# Side-chain preferences of an antibody Fv modelled against Rpo10

An arginine projects from a helix of Rpo10, a DNA-directed RNA polymerase subunit from Sulfolobus acidocaldarius, and both chains of the starting antibody Fv converge on it. Every structure here is computed, and every binding outcome is inferred from those structures without any measurement.

Target sequence: MIIPIRCFTCGAVVADKWEPFSNRVMGGEDPEKVLTELGVNRYCCRRMLLSHVNIIREIIHYTRPI

Starting design: VH: EVQLVQSGAEVKKPGSSVKVSCKASGYTFNSYSMSWVRQAPGQGLEWMGEIIPIFGIIYYAQKFQGRVTITADESTSTAYMELSSLRSEDTAVYYCARAGYGSHYPAYWGQGTLVTVSS VL: NFMLTQPHSVSESPGKTVTISCTRSSGSIGDNSVQWYQQRPGSAPTTVIYRNDERSSGVPDRFSGSIDSSSNSASLTISGLKTEDEADYYCQSSDNDSPDDVFGGGTKLTVL

Backbone model:
């Protein structure tokens, strides 16, 4: 699954924030705190990153034995 | 297929509260945000807020801050919107709407729930 | 915050083309994507255009969206008008500094 390079709403580049965001959130950090620390402050960009974590979580659950 | 089925119409008195439910099916509930939008009779669409269920993150419209509470229950794939301190101008059809892929804009809409506030 | 202003109503004959405008009061129309919704009487809205100019699945290509920086507006254009196109149409956009989504006031399209 590939996150778009730019925010669908404002066009700002978001792709460079995706990997650090997803890694830290999957590591258990608070997603809103992570977004702020990465400098993602516009609500459209925050929503986009938050929405794409759902897709990664689905893939991980599918592939992980429990 | 994506389906959003809302609770039935309600008649309420001023000063009371209403809680509208929106049961989702046909997709993984936590994978998409859910918005609430209302429409007064003969009027336009008005955004009320949004929940991102996987994180429990909620954004409220400024107009409704303090009167609206949006929640979700993953175990039943159901989103809820509660509006308190009802007034006659809150008479409207209330819609839930699931976001499109990778976005927050409303894409799939429920059938609507009429809430009538009258004395 | 900002407002999206639409004409209250527009009308045109079957087979012709109509354009519905959506003017943003502050901030640039190009900084936030515009969505268009169709609402037939008694029905929930449906998405026809998203991200300024992309059609939702099942929407005929006679529906198109555009934005114009010089007038700070978006437009929904419907060519080859059909009687089933008679509906209310809403534009929607957002802001960078507020979580609020904003809808235009709506335009009633009559096909005569």
């Amino acid at each position: 699954m590939i996150i778009p390079i730019r925010c669908f709403t404002c066009g700002a580049v978001v792709a460079d924030k995706w990997e650090p965001f997803s890694n830290r959130v999957m590591g258990g950090e608070d997603p809103e705190k992570v977004l702020t620390e990465l400098g993602v402050n516009r609500y459209c960009c925050r929503r986009m990153l938050l929405s794409h974590v759902n897709i990664i979580r689905e893939i991980i659950h599918y592939t992980r034995p429990i | 297929e994506v389906q959003l089925v809302q609770s039935g119409a309600e008649v309420k008195k001023p000063g009371s509260s209403v809680k509208v439910s929106c049961k989702a099916s046909g997709y993984t509930f936590n994978s998409y945000s859910m918005s609430w939008v209302r429409q007064a009779p003969g009027q336009g669409l008005e955004w009320m807020g949004e929940i991102i269920p996987i994180f429990g993150i909620i954004y409220y419209a400024q107009k409704f801050q303090g009167r609206v509470t949006i929640t979700a229950d993953e175990s039943t794939s159901t989103a809820y919107m509660e509006l308190s301190s009802l007034r006659s101008e809150d008479t409207a059809v209330y819609y839930c709407a699931r976001a499109g892929y990778g976005s927050h804009y409303p894409a799939y809409w429920g059938q609507g729930t009429l809430v009538t506030v009258s004395s | 915050n900002f407002m999206l202003t639409q004409p209250h109503s527009v009308s045109e004959s079957p087979g012709k083309t109509v354009t519905i405008s959506c003017t943003r009061s502050s901030g640039s129309i190009g900084d936030n994507s515009v969505q268009w919704y169709q609402q037939r009487p008694g029905s929930a809205p449906t998405t026809v255009i998203y991200r300024n100019d992309e059609r939702s699945s099942g929407v005929p290509d006679r529906f198109s969206g555009s934005i114009d920086s010089s007038s700070n507006s978006a437009s929904l254009t419907i060519s080859g008008l059909k009687t089933e196109d008679e509906a209310d149409y809403y534009c929607q956009s957002s802001d960078n500094d507020s979580p609020d989504d904003v809808f235009g006031g709506g335009t009633k399209l009559t096909v005569l």

Numbering is sequential along each chain and follows no antibody scheme. The arginine, target R47, forms a salt bridge with heavy-chain E50, lies against heavy-chain Y59 and H104, and hydrogen-bonds to the backbone of light-chain P99. CDR-H2 covers a hydrophobic patch around target L50, while the light chain meets target F8, T9, R42 and Y43. Each step modifies the best design so far and is compared with it.

## The light-chain loops and the rim of the site

Step 1 introduces light-chain D31Q, classified in the prediction as affinity-neutral. Both side chains only graze target T9 and C10, which suggests that the charge contributes little. The mutation is not retained.

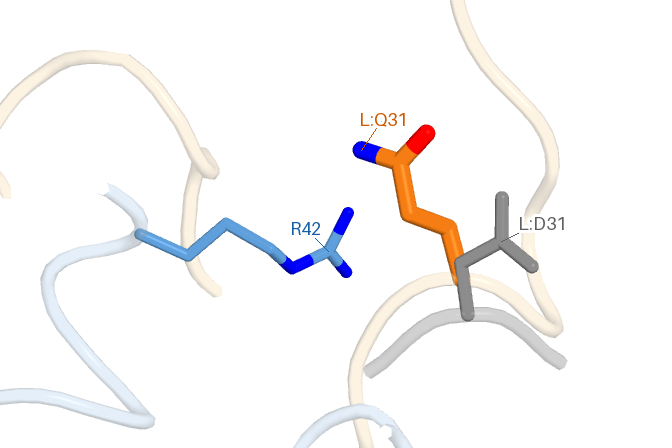
Light-chain D31Q near target R42, with the old side chain in gray, the new one in orange and the target in blue. Throughout, dashed lines are the polar contacts of just the one model drawn; the text follows the consensus of the predictions, so the two can differ.

Step 2 combines heavy-chain S31L, E50G and Y101I, and the prediction flags a possible affinity loss. Originally, S31 brushes target S51, N54 and E58, E50 pairs with target R47, and Y101 rests against target I55. The mutant cannot be placed reliably and is discarded. Removal of the salt-bridging carboxylate is a plausible cause, but its effect is not isolated.

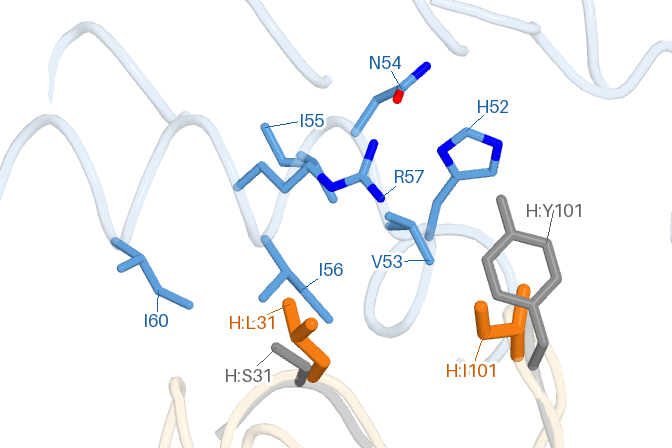
Heavy-chain S31L and Y101I with target H52 through R57 and I60.

Should the binder carry light-chain D97Y, as in step 3, its affinity is expected to hold steady. The aspartate skims target Y43, and the larger tyrosine only skims target R42 and Y43. The starting design stands.

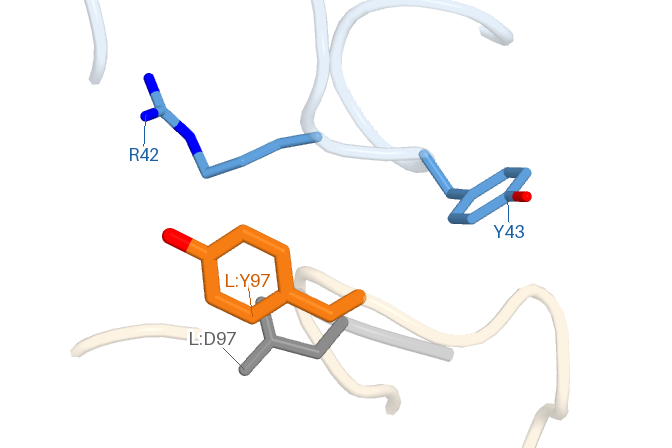
Light-chain D97Y beside target R42 and Y43.

With light-chain D31F in place at step 4, predicted binding falls. The aspartate makes only marginal contact with target T9 and C10, and the mutant yields no dependable complex, so contacts do not explain the loss. Since glutamine is tolerated, this position may prefer a polar side chain to an aromatic ring. The aspartate stays.

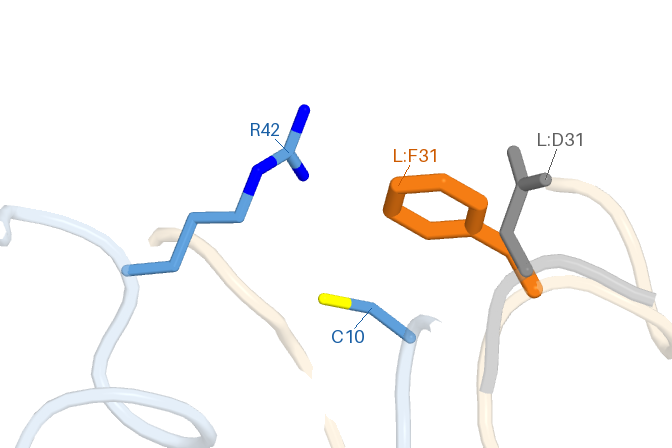
Light-chain D31F near target C10 and R42.

The step 5 mutant, light-chain P99L, is computed to be affinity-reducing and is dropped. Proline sits against target Y43 while its backbone hydrogen-bonds to target R47, whereas the leucine variant has no trustworthy bound arrangement. The rigid ring probably shapes CDR-L3 for both contacts.

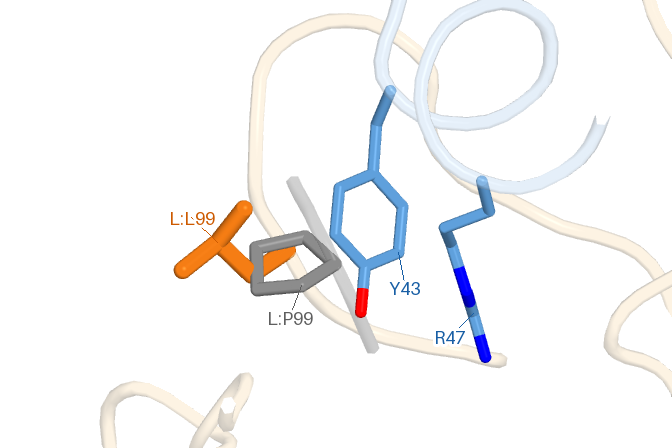
Light-chain P99L with target Y43 and R47.

Step 6, light-chain R51K, is flagged as possibly leaving predicted affinity unchanged. Either residue lies against target F8, suggesting that a long, positively charged side chain of either kind suits that ring. Arginine is kept.

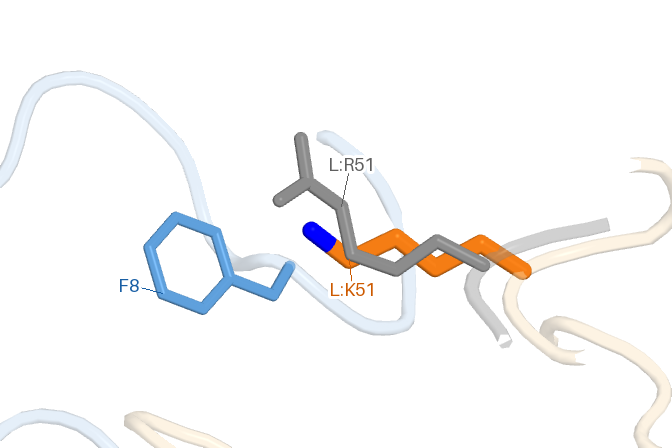
Light-chain R51K beside target F8.

Should the binder carry heavy-chain S31I and light-chain D97S, as in step 7, its affinity is predicted to fall. The original serine is at the fringe of target S51, N54 and E58, and the aspartate at the fringe of target Y43. The mutant's placement is too uncertain to reveal a cause, and neither mutation is kept.

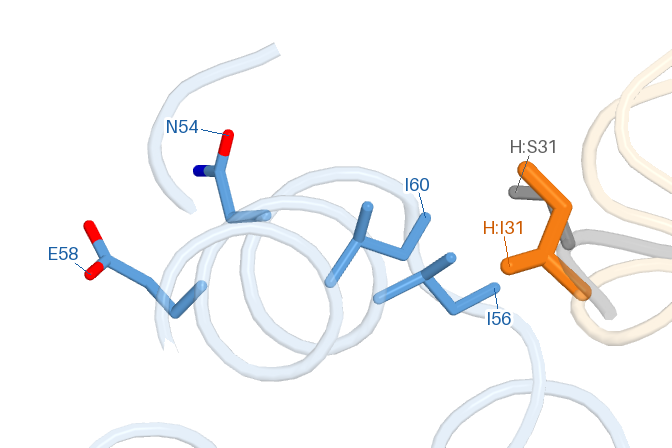
Heavy-chain S31I near target N54, I56, E58 and I60.

## Around target R47, R42 and E58

With heavy-chain S33I and light-chain S33T in place at step 8, predicted binding rises. The heavy-chain serine has no consistent target contact, but isoleucine reaches target R47, plausibly offering a nonpolar surface to the arginine's hydrocarbon stem. The light-chain threonine stays against target T9, though without the serine's backbone hydrogen bond. Their contributions cannot be separated, and both enter the best design so far.

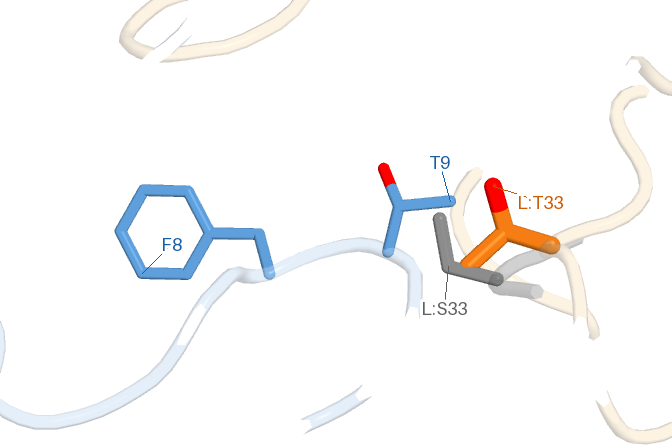
Light-chain S33T with target F8 and T9.

Step 9 brings together heavy-chain I33N, heavy-chain I54L and light-chain N96D; the predicted classification is affinity-reducing. Heavy-chain residue 33 trades its contact with target R47 for a hydrogen bond to target S51, while the leucine preserves contact with target N54 and R57. The aspartate gains a salt bridge with target R42 but loses the backbone hydrogen bond to target Y43.

Elsewhere, light-chain T33 gains a backbone hydrogen bond with target T9, and heavy-chain Y59 loses its hydrogen bond to target E32. The new polar contacts apparently fail to offset the losses, and the set is discarded.

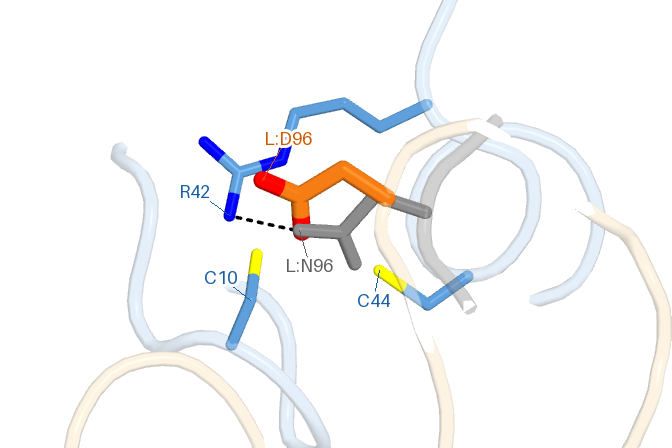
Light-chain N96D among target C10, R42 and C44.

Step 10 combines heavy-chain S31Y with light-chain N96Q and D97Y, and the prediction flags them as possibly neutral for affinity. Heavy-chain residue 31 exchanges a hydrogen bond to target E58 for packing against target I55 and E58. The glutamine preserves the contacts with target R42 and Y43, and light-chain residue 97 goes from brushing target Y43 to resting on target N41 and R42. However, heavy-chain I54 loses target R57 and light-chain N32 loses target T9. Gains and losses may cancel, and none of the mutations is retained.

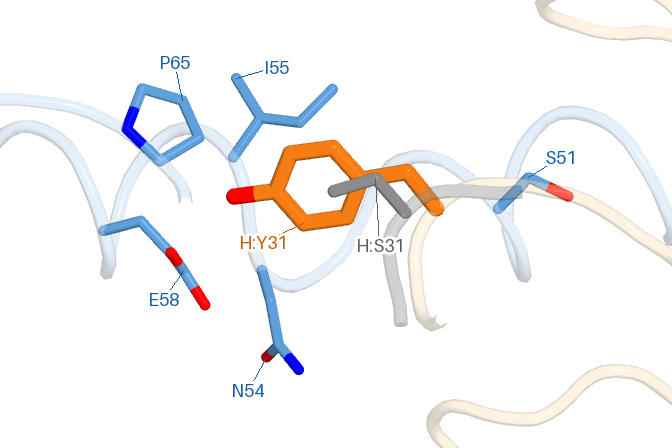
Heavy-chain S31Y with target S51, N54, I55, E58 and P65.

## CDR-H3 and the hydrophobic patch

Should the binder carry heavy-chain A99G, as in step 11, its affinity is expected to rise. Neither residue contacts the target consistently, so direct contacts offer no explanation. Removing the methyl group may let CDR-H3 settle differently. The mutation is carried forward.

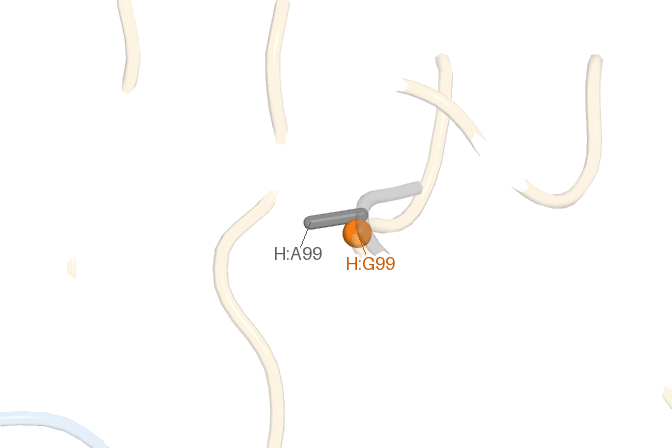
Heavy-chain A99G, with no target residue close enough to be drawn.

With heavy-chain F55Y, Y101K and S103T in place at step 12, predicted binding rises. The new tyrosine covers the same target residues as phenylalanine: F21, V25, P31 and L50. Heavy-chain Y101, which by now lies against target P4 and F8 and hydrogen-bonds to target H52, gives way to a lysine that only grazes F8. Where serine skims target S51, threonine meets target F8, perhaps replacing some of the lost packing with its methyl group. No single mutation can be credited, and all three join the best design so far.

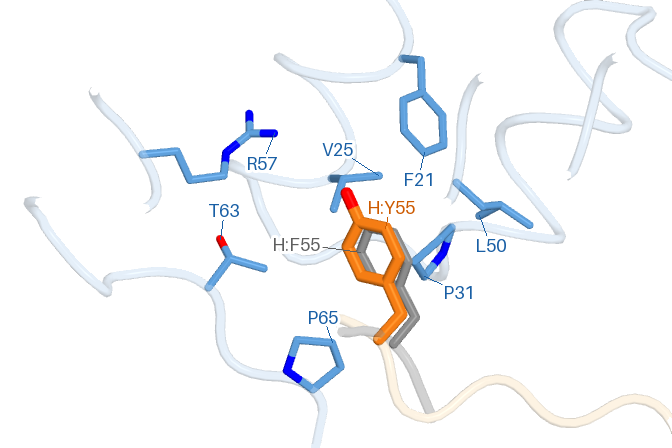
Heavy-chain F55Y among target residues including F21, V25, P31 and L50.

## The target's arginines and F8

The step 13 mutant carries heavy-chain E50T and P53A with light-chain N96L, and is predicted to be strongly affinity-reducing. Beforehand, the glutamate pairs with target R47, the proline has no lasting target contact, and the asparagine meets target R42 and the backbone of target Y43. No credible complex emerges afterwards. As in step 2, the missing salt bridge is a suspect, though altered loop shape could also contribute. The set is rejected.

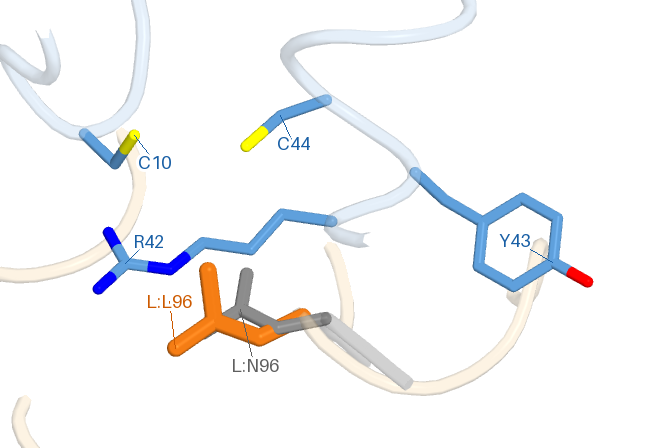
Light-chain N96L near target C10, R42, Y43 and C44.

Step 14 pairs heavy-chain I33D with P53T on the same chain, and the prediction flags a possible large affinity loss. Isoleucine's packing against target R47 and S51 gives way to hydrogen bonds with target S51 and N54. Heavy-chain residue 53 has no consistent contact in either form. Heavy-chain Y32, I54 and Y59 gain contacts with target E58, R57 and R47, respectively, apparently without compensating. Partly burying a carboxylate may be costly, but so may losing the proline. Neither mutation is kept.

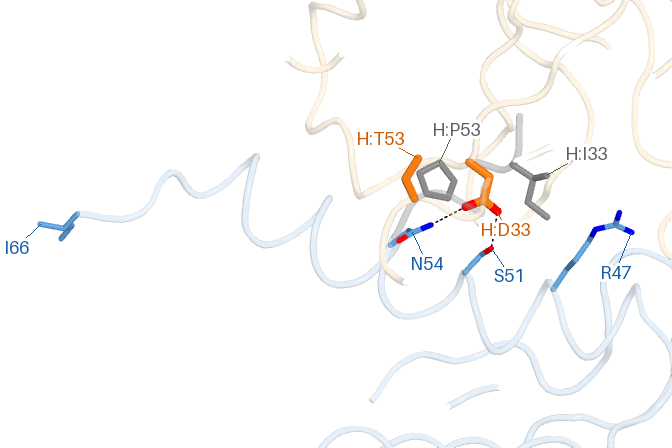
Heavy-chain I33D and P53T with target R47, S51, N54 and I66.

Should the binder carry light-chain R51K and S98N, as in step 15, its affinity is predicted to hold steady. Lysine again preserves the contact with target F8, and asparagine, like serine, hardly reaches target Y43. The best design so far is unchanged.

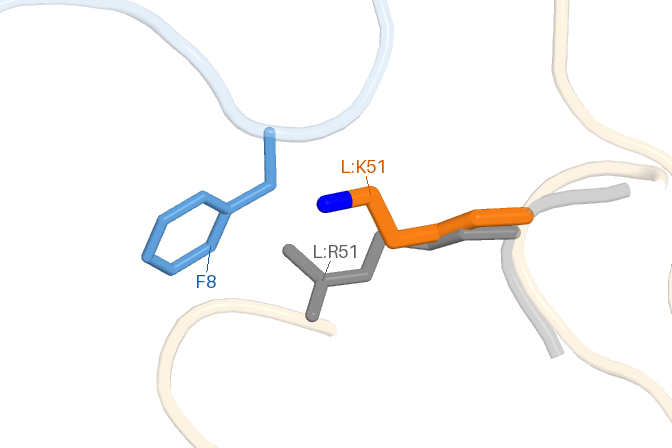
Light-chain R51K next to target F8.

## The whole interface

The best design overall comes from step 12 and carries heavy-chain S33I, F55Y, A99G, Y101K and S103T with light-chain S33T. Its predicted binding is far better than that of the start, and its interface is modelled with moderate confidence.

Final design: VH: EVQLVQSGAEVKKPGSSVKVSCKASGYTFNSYIMSWVRQAPGQGLEWMGEIIPIYGIIYYAQKFQGRVTITADESTSTAYMELSSLRSEDTAVYYCARGGKGTHYPAYWGQGTLVTVSS VL: NFMLTQPHSVSESPGKTVTISCTRSSGSIGDNTVQWYQQRPGSAPTTVIYRNDERSSGVPDRFSGSIDSSSNSASLTISGLKTEDEADYYCQSSDNDSPDDVFGGGTKLTVL

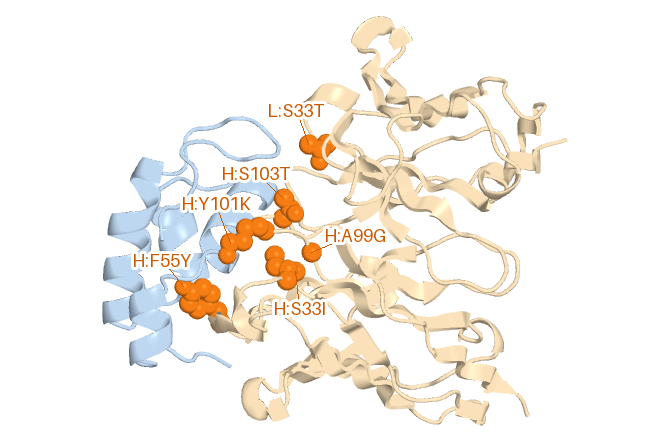
The final complex, with the target in pale blue, the binder in pale orange and side chains that differ from the start as orange spheres.

Around target R47, the predictions favor an acidic partner at heavy-chain 50, a nonpolar isoleucine at heavy-chain 33 and proline at light-chain 99, although only the proline is tested alone. The patch around target L50 takes an aromatic ring at heavy-chain 55, flanked by heavy-chain I52 and I57. Target F8 accepts arginine or lysine at light-chain 51 and threonine at heavy-chain 103, while target T9 accommodates threonine at light-chain 33. An amide side chain at light-chain 96 is compatible with the backbone hydrogen bond to target Y43, and glycine is favored over alanine at heavy-chain 99.

The predictions disfavor phenylalanine at light-chain 31 and leucine at light-chain 99. On evidence from combined mutations only, they also argue against replacing heavy-chain E50 or P53, placing aspartate or leucine at light-chain 96, and trading the nonpolar contact between heavy-chain I33 and target R47 for hydrogen bonds.